Nanobody mutations against a bacterial HTH-like domain

A glutamate on one of the target's helices stood out at this site, with nanobody side chains reaching both its charged tip and its backbone. The target was an HTH-like domain-containing protein from bacteria, possibly a single domain of it. Every structure and outcome here was computed, and none rests on a binding measurement.

Target sequence: MINAKTLQAIRTAIDSAPRNAYVAELHLQIVKYANELQPLSGKAFCEALGISQAYGTEFTKMLKIAPRLRLAGMDQTRI

Starting nanobody: EVQLVESGGGVVQPGGSLRLSCVASRIIFNLDLMAWYRQTPGNQRDWLATIFENDSKTYADSVKGRFTVSRDNAKNTVYLQMNSLRPEDTALYYCRDFTYDYWGQGTLVTVSS

Numbering runs sequentially along each chain, without an antibody scheme. The glutamate, target Glu47, formed a salt bridge with binder Arg96 and a hydrogen bond with Tyr37, while its backbone accepted hydrogen bonds from binder Trp47 and Thr50. The nanobody also covered the helix carrying target Ala4, Leu7, Gln8 and Arg11, and its CDR3 reached the target's N-terminus. All mutations were in the nanobody, and each trial was built on and compared with the current lead, initially the starting design.

Trial 1. The CDR2 mutation p.Thr50Ile was predicted to impair binding severely. Thr50 had hydrogen-bonded to the backbone of target Glu47 and rested against Ala48, whereas the variant could not be placed reliably on the target. Isoleucine keeps threonine's branching but is larger and has no hydroxyl, so the lost bond, crowding or both may have been responsible.

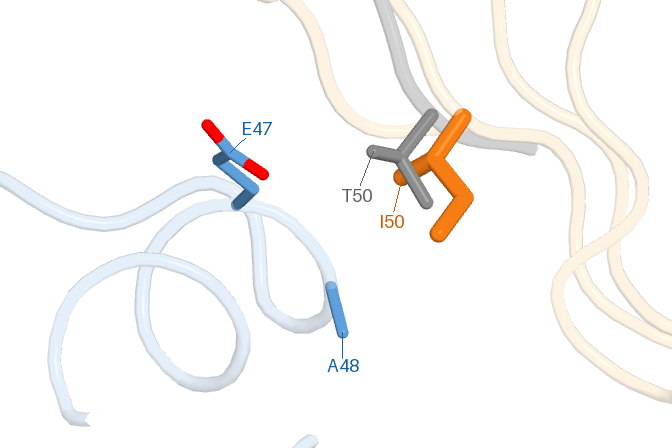
Binder p.Thr50Ile is shown beside target Glu47 and Ala48, with the old side chain gray, the new one orange and target residues blue. These views use one predicted model apiece and draw its polar contacts as dashes; the text follows the consensus of the predictions, so the two can differ.

Trial 2. With p.Phe98Ile in CDR3, predicted binding was greatly reduced. The phenylalanine had lain against target Glu47 and Ala48, and no dependable complex emerged without it. Isoleucine is also hydrophobic, which suggested that the ring's reach and flat shape mattered on this stretch of helix.

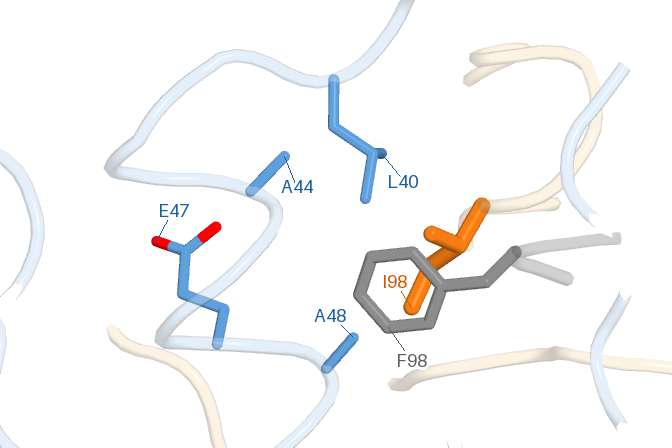
Binder p.Phe98Ile is shown with target Leu40, Ala44, Glu47 and Ala48.

Trial 3. The pair p.Asp32Ser/p.Thr99Ala left predicted binding essentially unchanged. In CDR1, Ser32 only grazed target Ala4, as the aspartate had. In CDR3, Ala99 kept the hydrogen bond to target Ile2, which joins the two backbones and so needs no particular side chain. Neither mutation was carried forward.

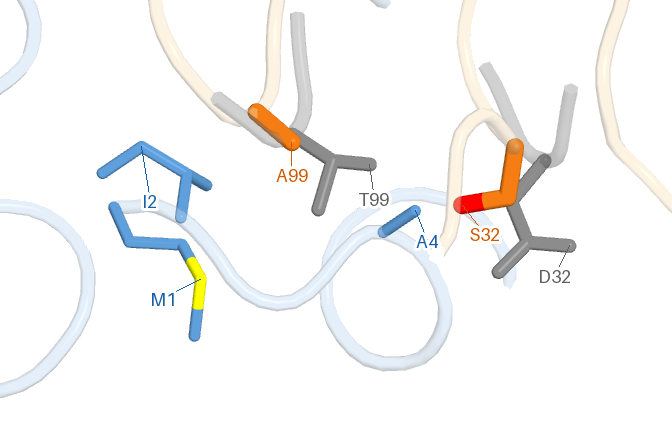
Binder p.Asp32Ser and p.Thr99Ala are shown near target Met1, Ile2 and Ala4.

Trial 4. Combining p.Leu33Thr/p.Phe98Tyr was predicted to impair binding sharply, and the variant's position on the target became uncertain. Leu33 in CDR1 had touched target Ala4 and Leu7, and Phe98 had covered Glu47 and Ala48. Each replacement brought a hydroxyl to a largely nonpolar contact, and threonine also shortened the reach. Either could have caused the loss.

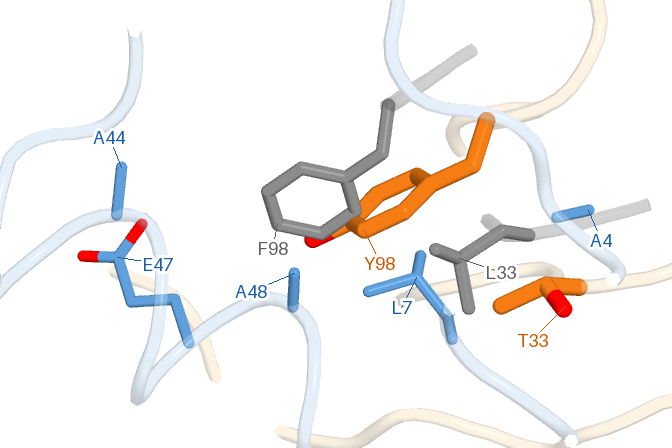
Binder p.Leu33Thr and p.Phe98Tyr are shown with target Ala4, Leu7, Ala44, Glu47 and Ala48.

Trial 5. After p.Asp32Asn/p.Ser56Arg, predicted binding was improved. Ser56 in CDR2 had made no lasting contact, but the long arginine lay along target Arg11 and formed a salt bridge with Asp15. Asn32 still only brushed target Ala4. The new charge pair was the likelier source of the gain, although neither mutation was tested alone. This variant became the current lead.

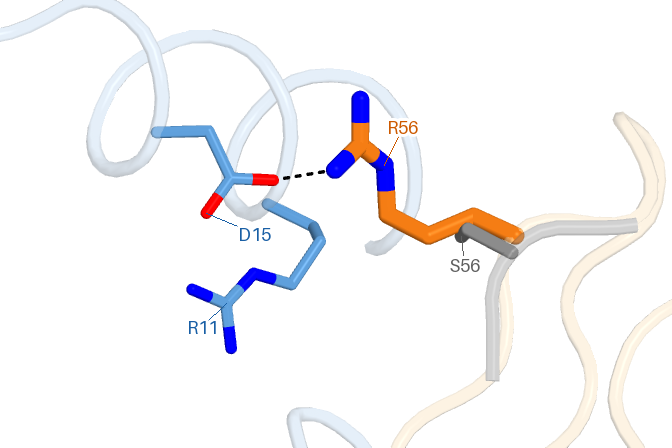
Binder p.Ser56Arg is shown with target Arg11 and Asp15.

Trial 6. Introducing p.Asn32Arg/p.Thr50Glu reduced predicted binding heavily and left no credible pose. Asn32 had scarcely met target Ala4, while Thr50 had bonded to the Glu47 backbone and touched Ala48. Like the earlier isoleucine, glutamate is larger than threonine and lacks its hydroxyl, and it also brings negative charge toward an acidic target residue. That was a plausible cause, but Arg32 may have contributed.

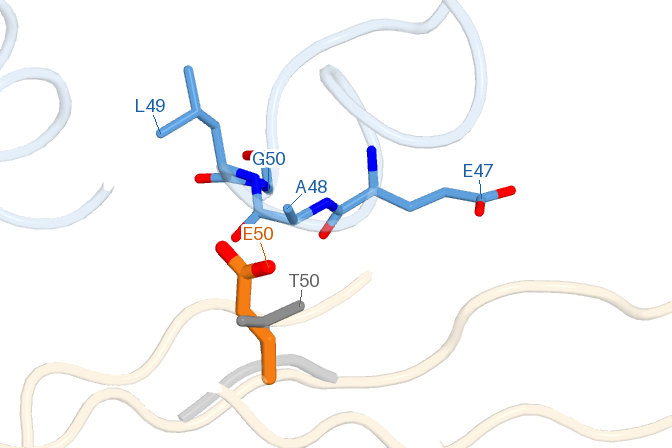
Binder p.Thr50Glu, overlaid on the earlier design's pose, is shown with target Glu47, Ala48, Leu49 and Gly50.

Trial 7. On its own, p.Phe52Ile in CDR2 was predicted to impair binding greatly. Phe52 had spanned target Leu7, Gln8, Arg11 and Leu49, touching both helical segments of the site. The isoleucine variant found no convincing placement, perhaps because a shorter, branched side chain could not fill the space between them.

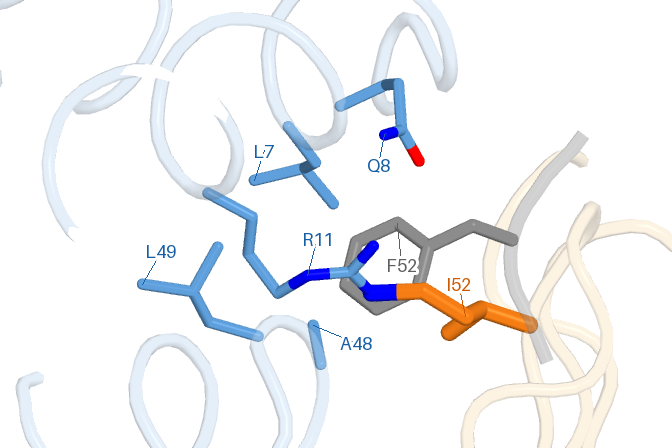
Binder p.Phe52Ile is shown among target Leu7, Gln8, Arg11, Ala48 and Leu49.

Trial 8. Together, p.Thr58Leu/p.Thr99Val were predicted to improve binding. Thr58 in CDR2 had touched only target Gly50, whereas leucine also reached Arg11 and Leu49. Val99 kept the backbone bond to target Ile2 and added contact with Met1. Meanwhile, binder Phe52 lost its contact with Leu49, and Arg56 stopped resting on Arg11. Wider nonpolar coverage probably outweighed those losses, though the credit could not be divided. Both mutations entered the current lead.

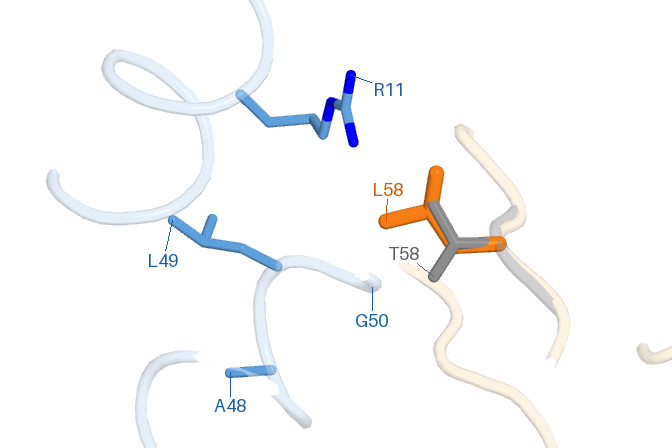
Binder p.Thr58Leu is shown with target Arg11, Ala48, Leu49 and Gly50.

Trial 9. For p.Arg56His/p.Tyr100Ile, predicted binding was much reduced. Arg56 had paired with target Asp15 despite sitting near the like-charged Arg11. The shorter, mostly neutral histidine touched Arg11 but lost the salt bridge. In CDR3, Ile100 hardly reached target Met1, on which the tyrosine had rested, and binder Thr50 also lost contact with Ala48. Any relief from charge repulsion apparently failed to offset these combined losses.

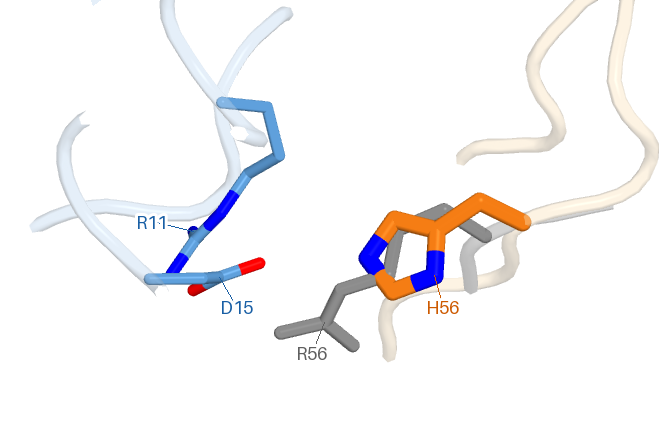
Binder p.Arg56His is shown with target Arg11 and Asp15.

Trial 10. The single mutation p.Asn32Glu was predicted to improve binding. Glutamate settled against target Ala4, which asparagine had only skimmed, while binder Leu33 gave up its own contact with that alanine. The starting aspartate had the same charge and also barely reached, so the extra length may have helped, but this small exchange of contacts did not fully explain the gain. Glu32 was kept in the current lead.

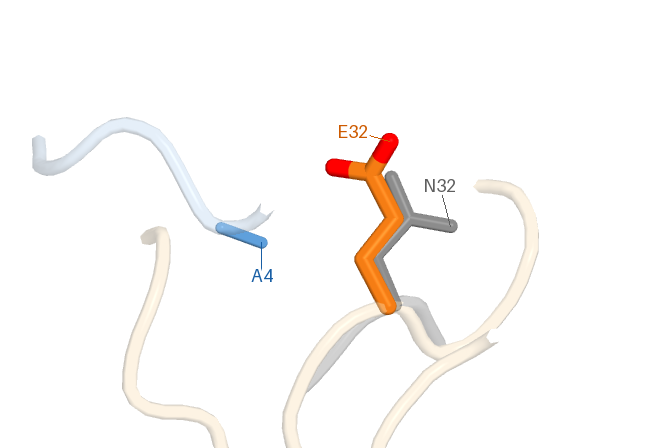
Binder p.Asn32Glu is shown beside target Ala4.

Trial 11. With p.Phe98Leu, predicted binding fell steeply. In the current lead, the ring covered target Ala44 as well as Glu47 and Ala48, but the leucine variant gave no trustworthy complex. Leucine branches farther from the backbone than isoleucine, yet neither served, which strengthened the inference that this surface favored a broad, flat ring.

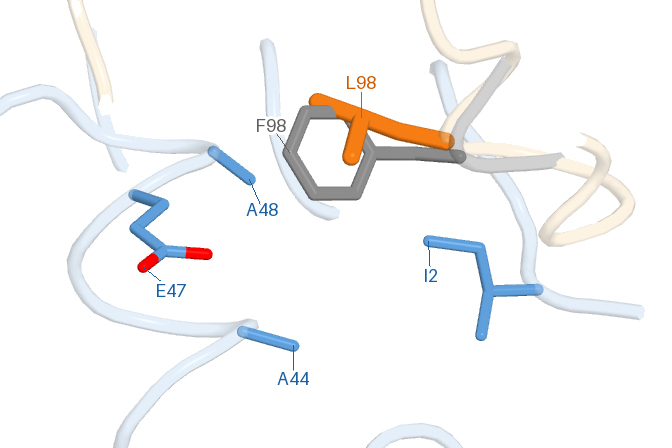
Binder p.Phe98Leu, overlaid on the earlier design's pose, is shown with target Ile2, Ala44, Glu47 and Ala48.

Trial 12. The combination p.Glu53Trp/p.Tyr100Arg was predicted to impair binding badly, with no reliable pose remaining. By this stage, Glu53 in CDR2 formed a salt bridge with target Lys5, which neutral tryptophan could not supply. Arginine replaced the ring against target Met1 with a positive charge near the N-terminus. Both changes were plausible liabilities, and their effects were not separated.

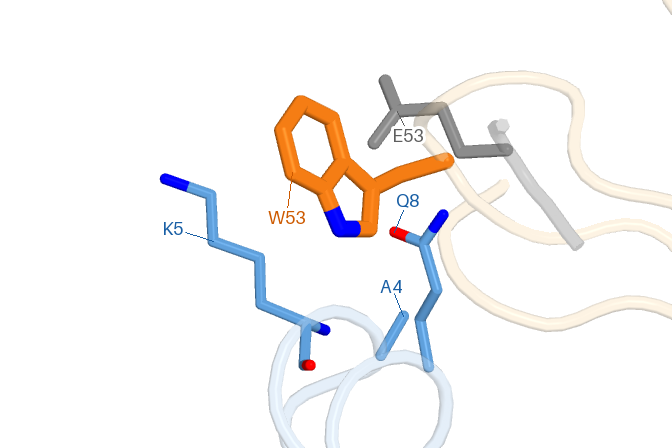
Binder p.Glu53Trp is shown with target Ala4, Lys5 and Gln8.

Trial 13. Following p.Glu53Gly/p.Val99Leu, predicted binding was far weaker, and the variant could not be positioned with confidence. Glycine removed the partner of target Lys5 and may have loosened CDR2. Val99 had touched target Met1 and bonded to the Ile2 backbone. Alanine, threonine and valine had all preserved that bond, so leucine might have been too bulky, but losing Glu53 could equally have explained the result.

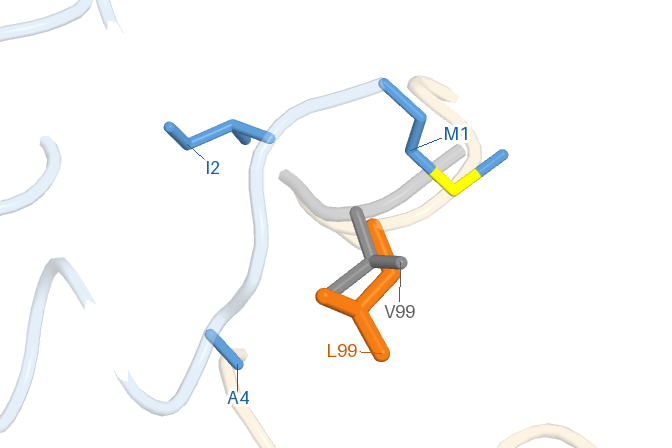
Binder p.Val99Leu is shown with target Met1, Ile2 and Ala4.

Trial 14. Pairing p.Arg56Tyr/p.Phe98Val was predicted to impair binding substantially, and no well-defined complex formed in the model. Tyrosine lacked the charge with which Arg56 had engaged target Asp15, and valine offered much less surface to Ala44, Glu47 and Ala48. The earlier single replacements of Phe98 suggested that valine could have sufficed for the loss, leaving the effect of Tyr56 unknown.

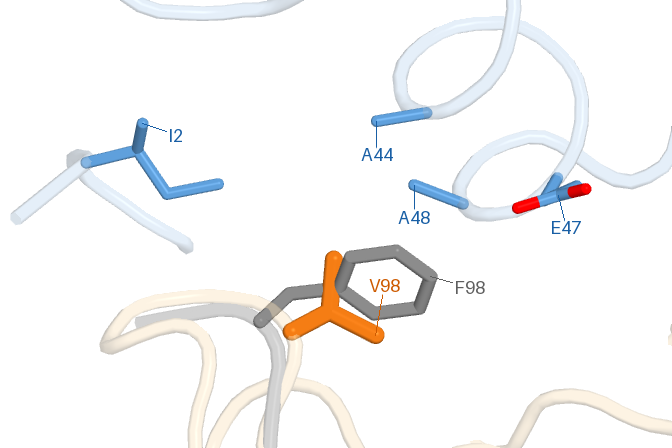
Binder p.Phe98Val, overlaid on the earlier design's pose, is shown with target Ile2, Ala44, Glu47 and Ala48.

Trial 15. With p.Leu33Phe/p.Glu53Asp, predicted binding was strongly reduced and the pose was left unresolved. Leu33 had rested on target Leu7, where a rigid ring might not have fitted. Aspartate kept the charge of Glu53 but, being shorter, might not have reached target Lys5. Both mutations preserved the general chemistry, so side-chain dimensions probably mattered at one position or both.

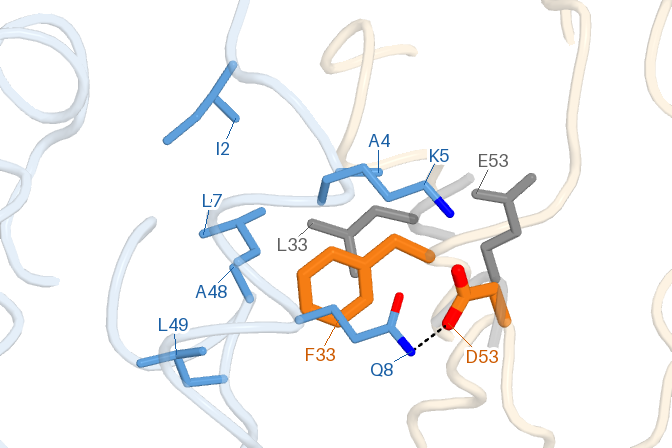
Binder p.Leu33Phe and p.Glu53Asp are shown with nearby target residues including Ala4, Lys5, Leu7 and Gln8.

Trial 16. The mutations p.Phe52Tyr/p.Phe98Val were predicted to impair binding by a wide margin, with no dependable placement on the target. Phe52 had lain against target Leu7, Gln8 and Arg11, and Phe98 against Ala44, Glu47 and Ala48. Tyrosine kept the ring at binder position 52 but added a hydroxyl. Because the ring at position 98 was removed too, the trial could not show whether that hydroxyl was tolerated.

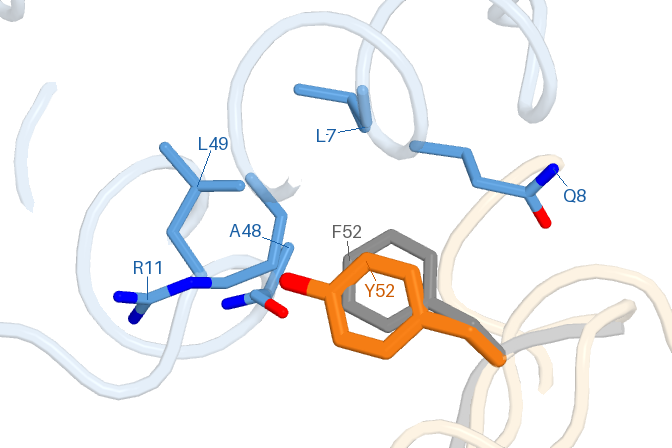
Binder p.Phe52Tyr, overlaid on the earlier design's pose, is shown with target Leu7, Gln8, Arg11, Ala48 and Leu49.

The best design overall came from trial 10 and carried p.Asp32Glu/p.Ser56Arg/p.Thr58Leu/p.Thr99Val relative to the start. Its predicted binding was greatly improved over the starting nanobody, and its interface was modelled with confidence.

Final nanobody: EVQLVESGGGVVQPGGSLRLSCVASRIIFNLELMAWYRQTPGNQRDWLATIFENDRKLYADSVKGRFTVSRDNAKNTVYLQMNSLRPEDTALYYCRDFVYDYWGQGTLVTVSS

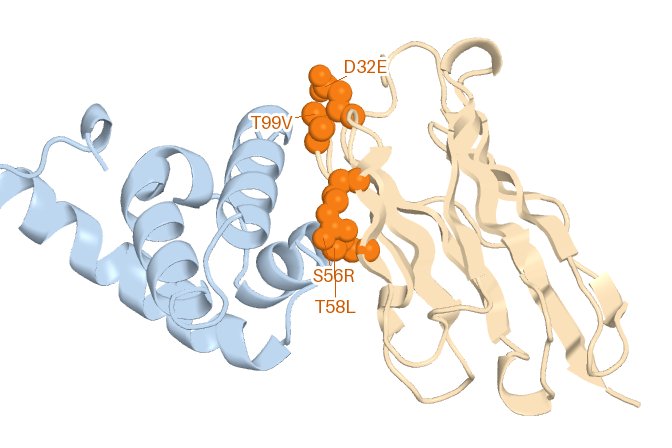
The whole final complex is shown with the target pale blue, the binder pale orange and side chains that differ from the start as orange spheres.

The predictions favored keeping the core: binder Phe98 over target Ala44, Glu47 and Ala48, Phe52 against Leu7, Gln8 and Arg11, and the small, hydroxyl-bearing Thr50 at the Glu47 backbone. Single mutations supported each of these. Binder Tyr37, Trp47 and Arg96 also held target Glu47, and Asn54 held Gln8, but these were never varied.

Around that core, the predictions favored side chains that reached additional target surface: binder Glu32 against Ala4, the positive Arg56 toward Asp15, and nonpolar Leu58 and Val99 against Leu49 and Met1 respectively, with the backbone bond to Ile2 intact. Only Glu32 was tested alone. Paired mutations gave weaker support for keeping binder Leu33 on target Leu7, Glu53 opposite Lys5 and Tyr100 on Met1. The changes most clearly disfavored were aliphatic replacements for either core phenylalanine and a larger side chain without a hydroxyl in place of Thr50.